# Reshaping a minibinder's interface with a DUF1440 protein

The target was a DUF1440 domain-containing protein from Ramlibacter.

Target sequence: MVSWKQSLRDGALAGSIASILSAAVLLTHRKPAAPVNAISHWVWGDPALAKDKPSWRHTAVGYLIHHAASLFWSTLHARAWGKPRSAPQAVAQAAVTAATAAFVDYKLTPHRSTPGFEHRLTRGQLTAVYVMFAVGLALGSRRFRR

Starting binder sequence: NEEEKEERKAMAEFMLKMSEIFVIVYEAMLEEVEDDDDDDDDDDEDDEELKELLKAAIEAEKLAMEFFKKIIKAL

Predicted complex (target, then binder):
């Protein structure tokens, strides 16, 4: 069984890649700062959900929270699965983690603690965010130590 | 359209700057942990795991910087 210390280390790399790739999807948005600003509703409340322009107050806070949440899920991912045996297994395990994260974020999390960007993204865009998150986890997981 | 491209470029430049800041912060934290190794005989595997965590995060953010630079250049 993989230790929590090793899971944290492995999760930091995979989580960073996953965070970056999923955030890059947001650059295809018509107003790319808007979904990131929405994440900052954790700190600023519902007004952040309507902010369209980049700002240190909303955009930096939102990106920081996104990065932290990605590290959280990637650490759990590393703990649950460890190093995948093959590339298809890496993808399947990452898909399960991403689906779990979406389910928790969307069904089990209070309004204040949801990612927030679900209010600014189409369903296709939201799906792409979680798909790219899974891709990042799969890529990072190939570098896990066991 | 051109307005949307400009907004995407501005956001990509923001993300690049955020990654640069994370690298600076993580490198400062890594240096702090390395300095404490000299003074703390009670440290164990936890300090080594923290160092590895910081190094992994720095590597990932540097890759992100290259990724965002390529996006900015393409826009």
């Amino acid at each position: 069984m993989v230790s929590w210390k090793q899971s944290l280390r492995d999760g930091a790399l995979a989580g960073s890649i996953a965070s970056i790739l999923s955030a890059a999807v947001l650059l295809t948005h018509r107003k790319p700062a808007a979904p990131v600003n929405a994440i900052s509703h954790w700190v600023w409340g519902d007004p952040a959900l309507a902010k369209d322009k980049p700002s240190w107050r909303h955009t930096a806070v939102g990106y920081l929270i996104h990065h932290a949440a990605s590290l959280f899920w990637s650490t759990l991912h590393a703990r649950a699965w460890g190093k995948p045996r093959s590339a298809p297994q890496a993808v399947a395990q990452a898909a399960v983690t991403a689906a779990t994260a979406a389910f928790v974020d969307y069904k089990l999390t209070p309004h204040r603690s949801t990612p927030g960007f679900e209010h600014r993204l189409t369903r296709g865009q939201l799906t792409a965010v979680y798909v790219m998150f899974a891709v990042g986890l799969a890529l990072g997981s190939r570098r896990f130590r066991r | 359209n051109e307005e949307e491209k400009e907004e995407r470029k501005a956001m990509a430049e923001f993300m690049l700057k955020m990654s640069e800041i994370f690298v600076i912060v993580y490198e400062a934290m890594l240096e702090e942990v390395e300095d404490d190794d000299d003074d703390d005989d009670d440290d164990d595997e936890d300090d080594e795991e923290l160092k590895e965590l910081l190094k992994a995060a720095i590597e990932a953010e540097k890759l992100a910087m290259e990724f965002f630079k390529k996006i900015i250049k393409a826009l």

All structures here, and the outcomes judged from their interfaces, were computed rather than measured.

## The target's N-terminal helix and the binder's hydrophobic face

The first variant, E49D/L53V in the binder's second helix, was predicted to be helpful. The starting design could not be placed reliably on the target, so there were no old contacts to compare. With the swaps, binder D49 lay against target K5, and V53 against target L8 and R9. Both new side chains were shorter, which may have let the helices approach each other, although neither swap was tested alone. This variant became the parent, the design on which further swaps were made.

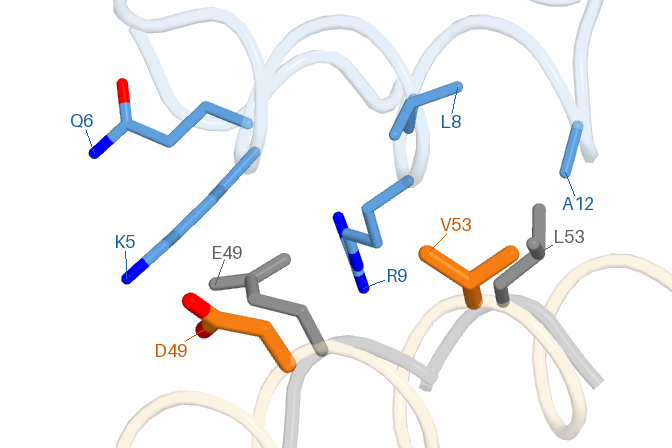
The L53V and E49D swaps beside target K5, Q6, L8, R9 and A12, with old side chains in gray, new ones in orange and target residues in blue. Dashes in these pictures mark polar contacts in a single prediction; only those that persist from model to model count as bonds in the text.

M15F, in the binder's first helix, was predicted to be harmless but no improvement. Methionine had touched target A23, L27 and Y63, and phenylalanine kept these neighbours while also reaching target V36. This nonpolar patch apparently had room for a ring, yet the added contact brought no clear gain. The parent kept M15.

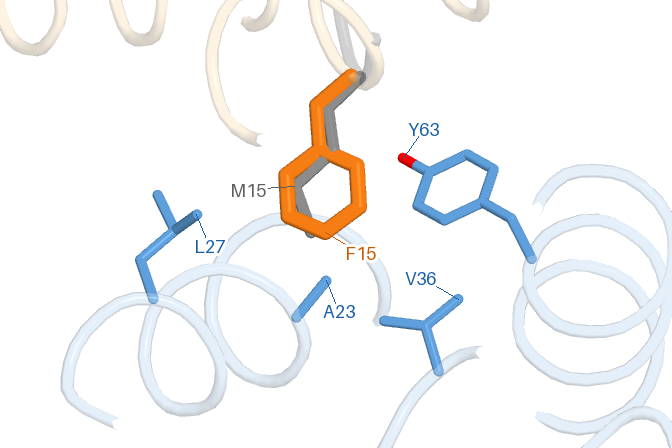
Binder M15F among target A23, L27, V36 and Y63.

Pairing a swap in each binder helix, E4D/F68H was predicted to be harmful. In the parent, E4 had rested on target R30 and F68 on target I20, whereas the variant had no dependable placement and was dropped. A polar histidine is a poorer partner for isoleucine than phenylalanine is, and aspartate has less reach than glutamate, so either swap could have contributed.

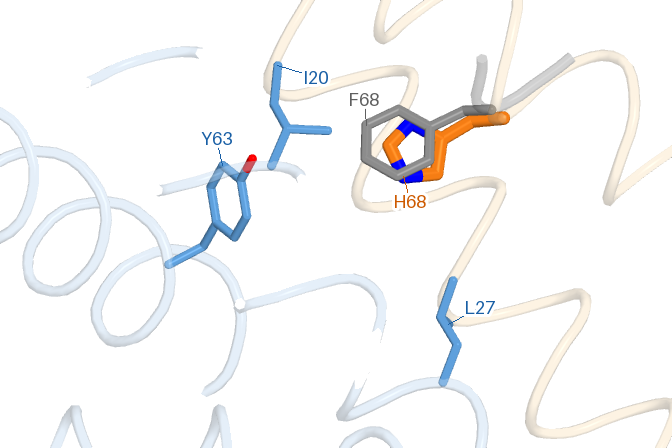
Binder F68H with target I20, L27 and Y63.

The prediction for A12L/F22Y, both in the first helix, was also harmful. Binder A12 had sat against target L27, and F22 against target Y63, L64 and H67. The new complex was too uncertain for its contacts to be read. Leucine may have crowded a space suited to alanine, or tyrosine's hydroxyl may have been buried without a partner. The parent stayed as it was.

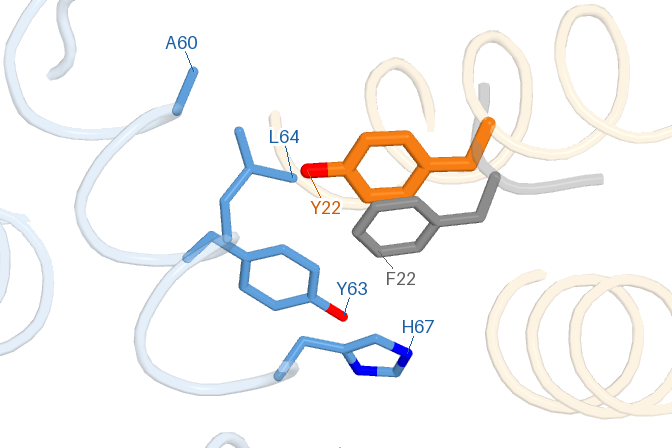
Binder F22Y next to target A60, Y63, L64 and H67.

## Around target K5 and R9

Reversing a charge in the binder's second helix with D46K was predicted to be harmless, leaving the design level with the parent. D46 had formed a salt bridge, a pairing of opposite charges, with target K5. The lysine found no lasting partner, and a separate contact between binder K17 and target W56 also disappeared. The bridge therefore seemed to contribute little, as is common when water can reach the charges. D46 was retained.

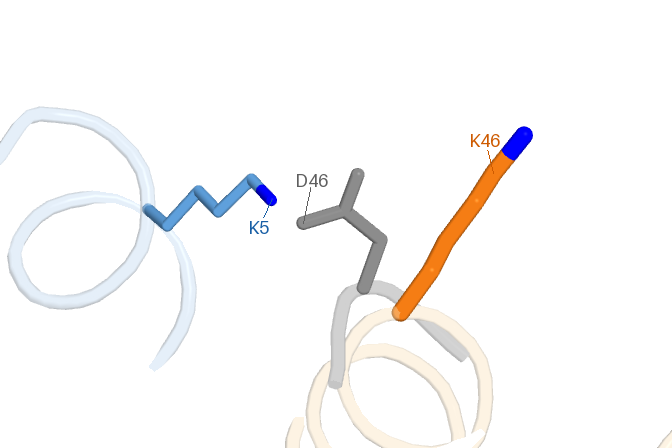
Binder D46K and target K5.

V53A/A56N, further along that helix, came out as helpful in the prediction. Alanine at binder position 53 still met target L8 and R9. N56 preserved the old alanine's contact with target L13 and added a hydrogen bond to the backbone of target R9. Nearby, binder D46 settled against target K5, and D49 against target Q6 and R9. A smaller side chain and a well-placed amide may together have seated the helix more closely, but their shares could not be separated. Both swaps passed into the new parent.

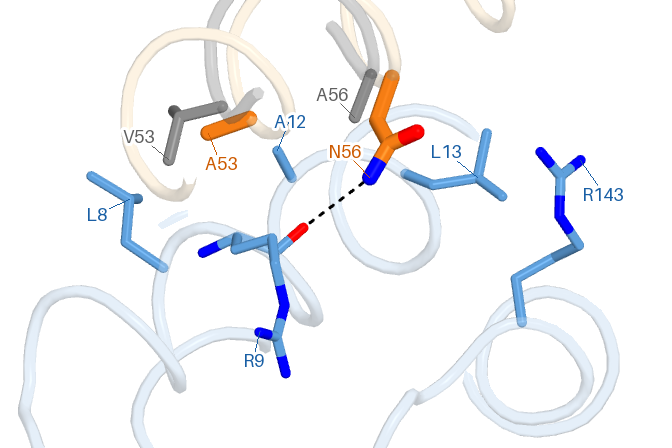
Binder V53A and A56N with target L8, R9, A12, L13 and R143.

With E7Y/D49E, one swap in each helix, the predicted effect was neutral. Binder E7 had only grazed the target loop at R30, K31 and P32, while tyrosine leaned on K31. At binder position 49, glutamate kept the salt bridge to target R9 and the contacts with target K5 and Q6, but lay less snugly along R9. Binder F67 also lost touch with target I20. Small gains and losses may have cancelled, and neither swap was kept.

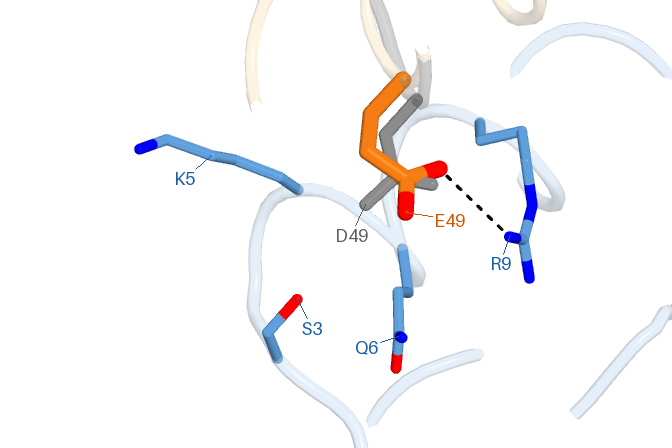
Binder D49E near target S3, K5, Q6 and R9.

## Target I20 and the loop beyond L27

A64V, in the binder's second helix, was predicted to be severely harmful. Alanine had sat directly against target I20, and with valine there the binder had no credible bound position. Valine and isoleucine are chemically compatible, so the likelier problem was space. Where two helices pass closely, even two extra methyl groups can hold them apart. The swap was discarded.

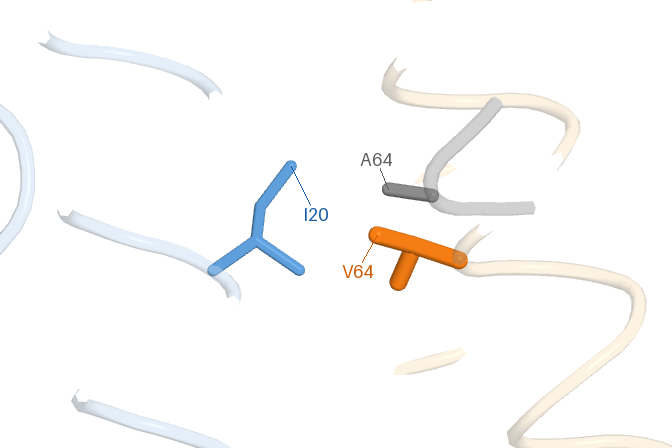
Binder A64V opposite target I20.

The first-helix pair R8Y/F14Q was likewise predicted to be very harmful. Binder R8 had hydrogen-bonded to the backbone of target L27, T28 and H29 while lying against L27 and P32. Binder F14 had covered target W56, T59 and A60. The variant gave no trustworthy complex and was set aside. Arginine can donate hydrogen bonds to several carbonyls at a helix end, which tyrosine cannot match, and glutamine lacks phenylalanine's broad nonpolar face. Either loss, or both, could explain the result.

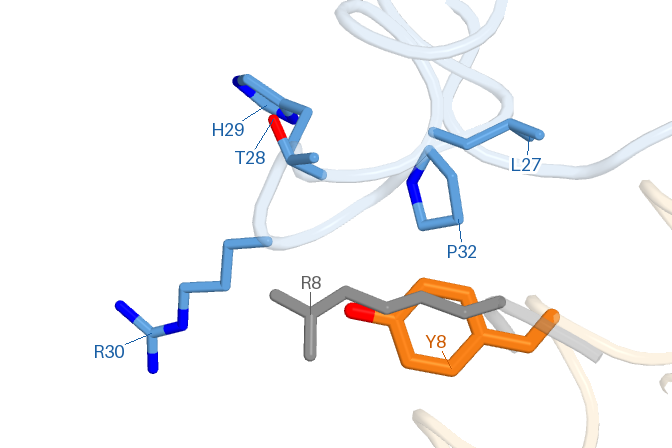
Binder R8Y beside target L27, T28, H29, R30 and P32.

A large harmful effect was predicted for E3T/A64W, which was not carried forward. E3, near the binder's N-terminus, had made no consistent contact, whereas A64 had faced target I20. Again the binder could not be placed with any certainty. The bulky tryptophan was the stronger suspect, given what valine alone had done there, although a contribution from E3T could not be excluded.

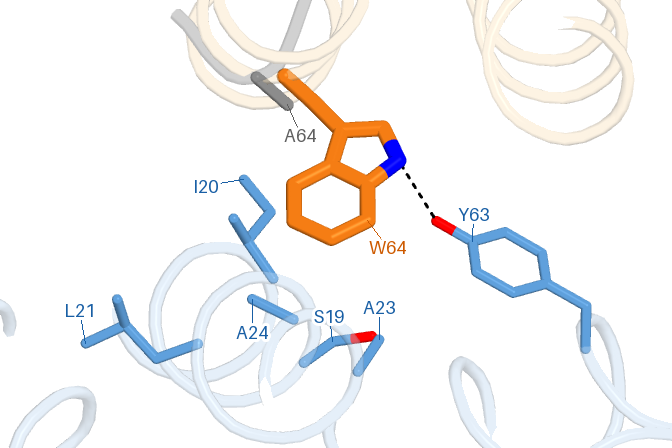
Binder A64W with target S19, I20, L21, A23, A24 and Y63.

## Target R9, L13 and the patch at Y63

D46N/N56I, both in the second helix, was predicted to be harmful. Binder position 46 still touched target K5. Isoleucine at binder position 56 met target A12 and L13, but could not make asparagine's hydrogen bond to the backbone of target R9. The salt bridge from binder E59 to target R143 was lost as well. Since position 46 had already tolerated a charge reversal, N56I seemed the more probable cause, though it was not isolated. The parent was unchanged.

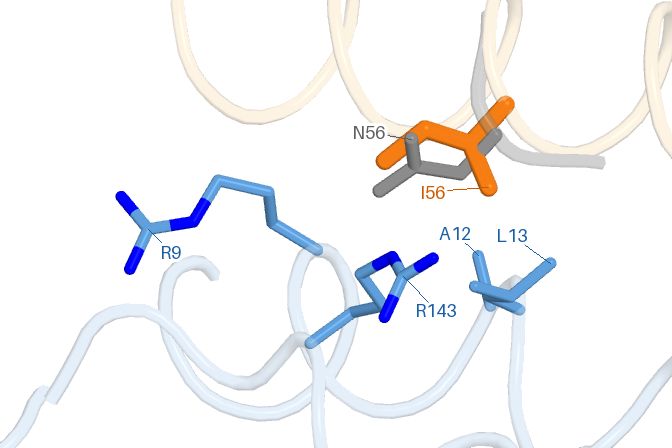
Binder N56I among target R9, A12, L13 and R143.

M15F was then tried on the current parent, which now carried A53 and N56, and was again predicted to be harmless, with no benefit. As before, the ring added target V36 to methionine's contacts with target A23, L27 and Y63. The second-helix swaps had apparently not altered this site's tolerance, and methionine stayed.

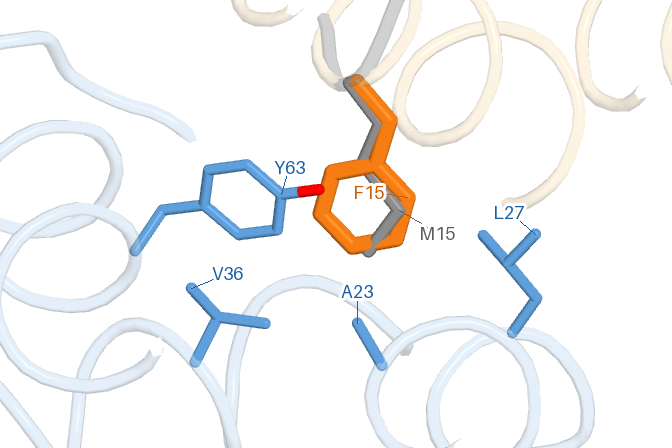
Binder M15F with target A23, L27, V36 and Y63 around it.

The single swap D49L, in the second helix, was predicted to be helpful. Leucine gave up aspartate's salt bridge to target R9 but remained against target K5, Q6 and R9, and binder E52 formed its own bridge to R9. Lysine, glutamine and arginine all have hydrocarbon stretches beneath their polar tips. Leucine plausibly suited those stretches while E52 took over the charge pairing. This variant became the parent.

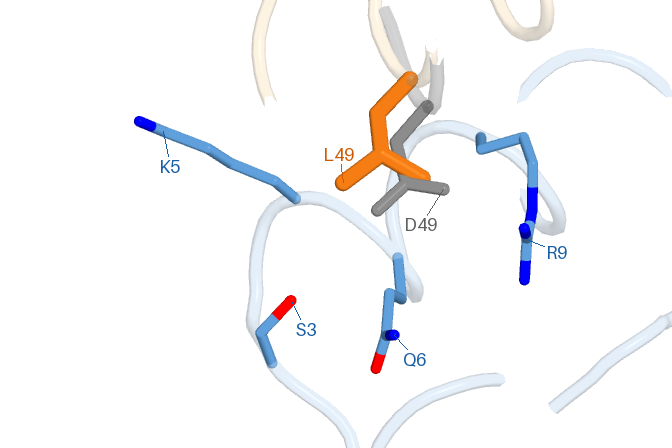
Binder D49L beside target S3, K5, Q6 and R9.

## Target H67, I20 and R30

For E61H, in the binder's second helix, the prediction was essentially no change. Glutamate had hydrogen-bonded to target H67. Histidine instead nestled against target I20 and H67, and binder Y26 picked up a hydrogen bond to H67. That replacement partner may explain why the exchange was harmless. E61 remained in the parent.

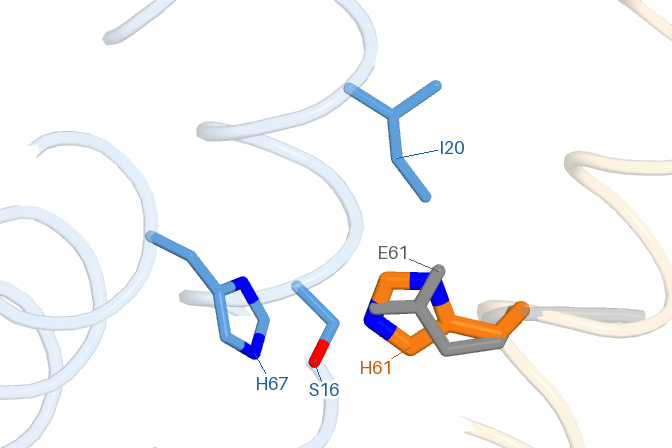
Binder E61H near target S16, I20 and H67.

Removing a methyl group from the second helix with A64G was predicted to be helpful. Glycine only brushed target I20, where alanine had pressed against it, but contacts appeared elsewhere: binder E7 with target P32, binder A60 with target L13, and binder F67 with target L21. Binder M11 lost its contact with target L27. Glycine usually costs a helix some stability, but here the extra clearance may have let the surrounding surfaces fit better. That reading also agreed with the valine and tryptophan variants. G64 joined the parent.

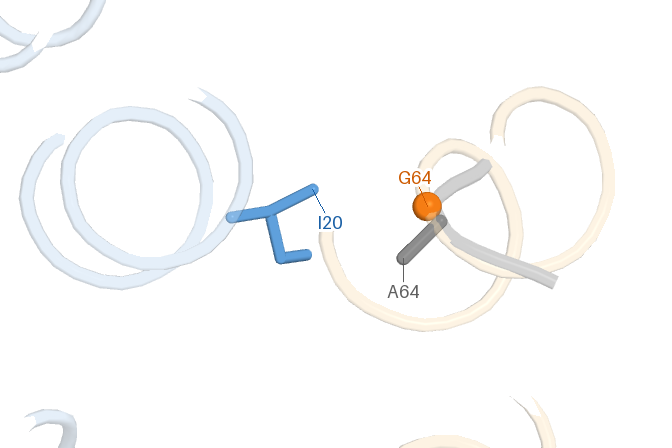
Binder A64G across from target I20.

E4V, near the start of the first helix, proved neutral in the prediction. Valine still touched target R30 but could not form glutamate's salt bridge with it, and binder R8 gained a contact with target T28. As at binder position 46, a charge pair at the edge of the interface seemed dispensable. The swap was not adopted.

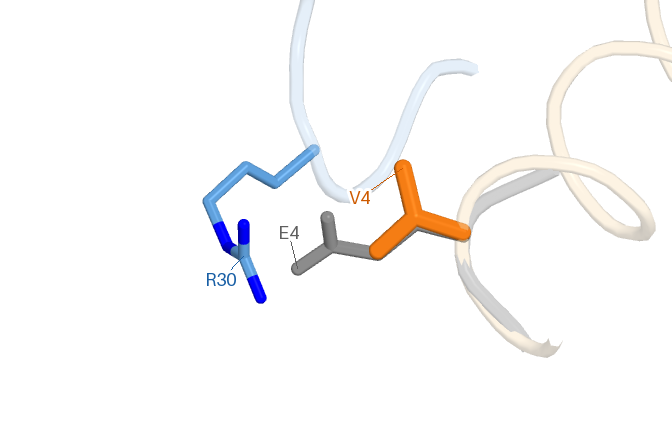
Binder E4V and target R30.

## The interface as a whole

The best design was the parent that emerged from A64G. It differed from the start by E49L/L53A/A56N/A64G, all in the second helix. It was predicted to be far better than the starting design, and its interface was modelled with confidence.

Final binder sequence: NEEEKEERKAMAEFMLKMSEIFVIVYEAMLEEVEDDDDDDDDDDEDDELLKEALKNAIEAEKLGMEFFKKIIKAL

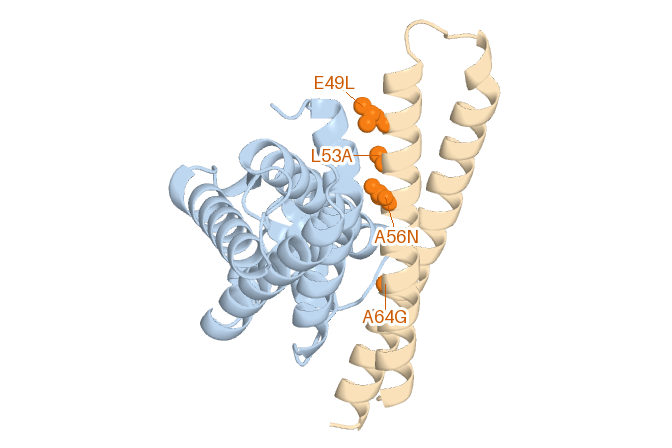
The whole final complex, with the target in pale blue, the binder in pale orange and the side chains that differ from the start as orange spheres.

On the binder's second helix, the predictions favored a close fit. The clearest preference was for minimal bulk at position 64, opposite target I20, where glycine did best. Leucine was favored over aspartate at position 49, with binder E52 available to pair with target R9. A small residue at 53 and an asparagine at 56 that could reach the target backbone were favored as a pair. Binder F67, F68 and I71 supplied nonpolar cover for the target stretch from I20 to L27.

On the first helix, the favored designs kept R8 bonded to the target backbone at L27 to H29, and hydrophobic side chains at 11, 14, 15, 18 and 22 across the surface around target Y63. Binder position 15 accepted methionine or phenylalanine, and positions 4, 46 and 61 each tolerated losing an acidic side chain.

The predictions argued most clearly against enlarging binder position 64. Less certainly, because those swaps came in pairs, they also argued against removing the backbone hydrogen bonds made by R8 or N56, enlarging A12, or making F14, F22 or F68 more polar.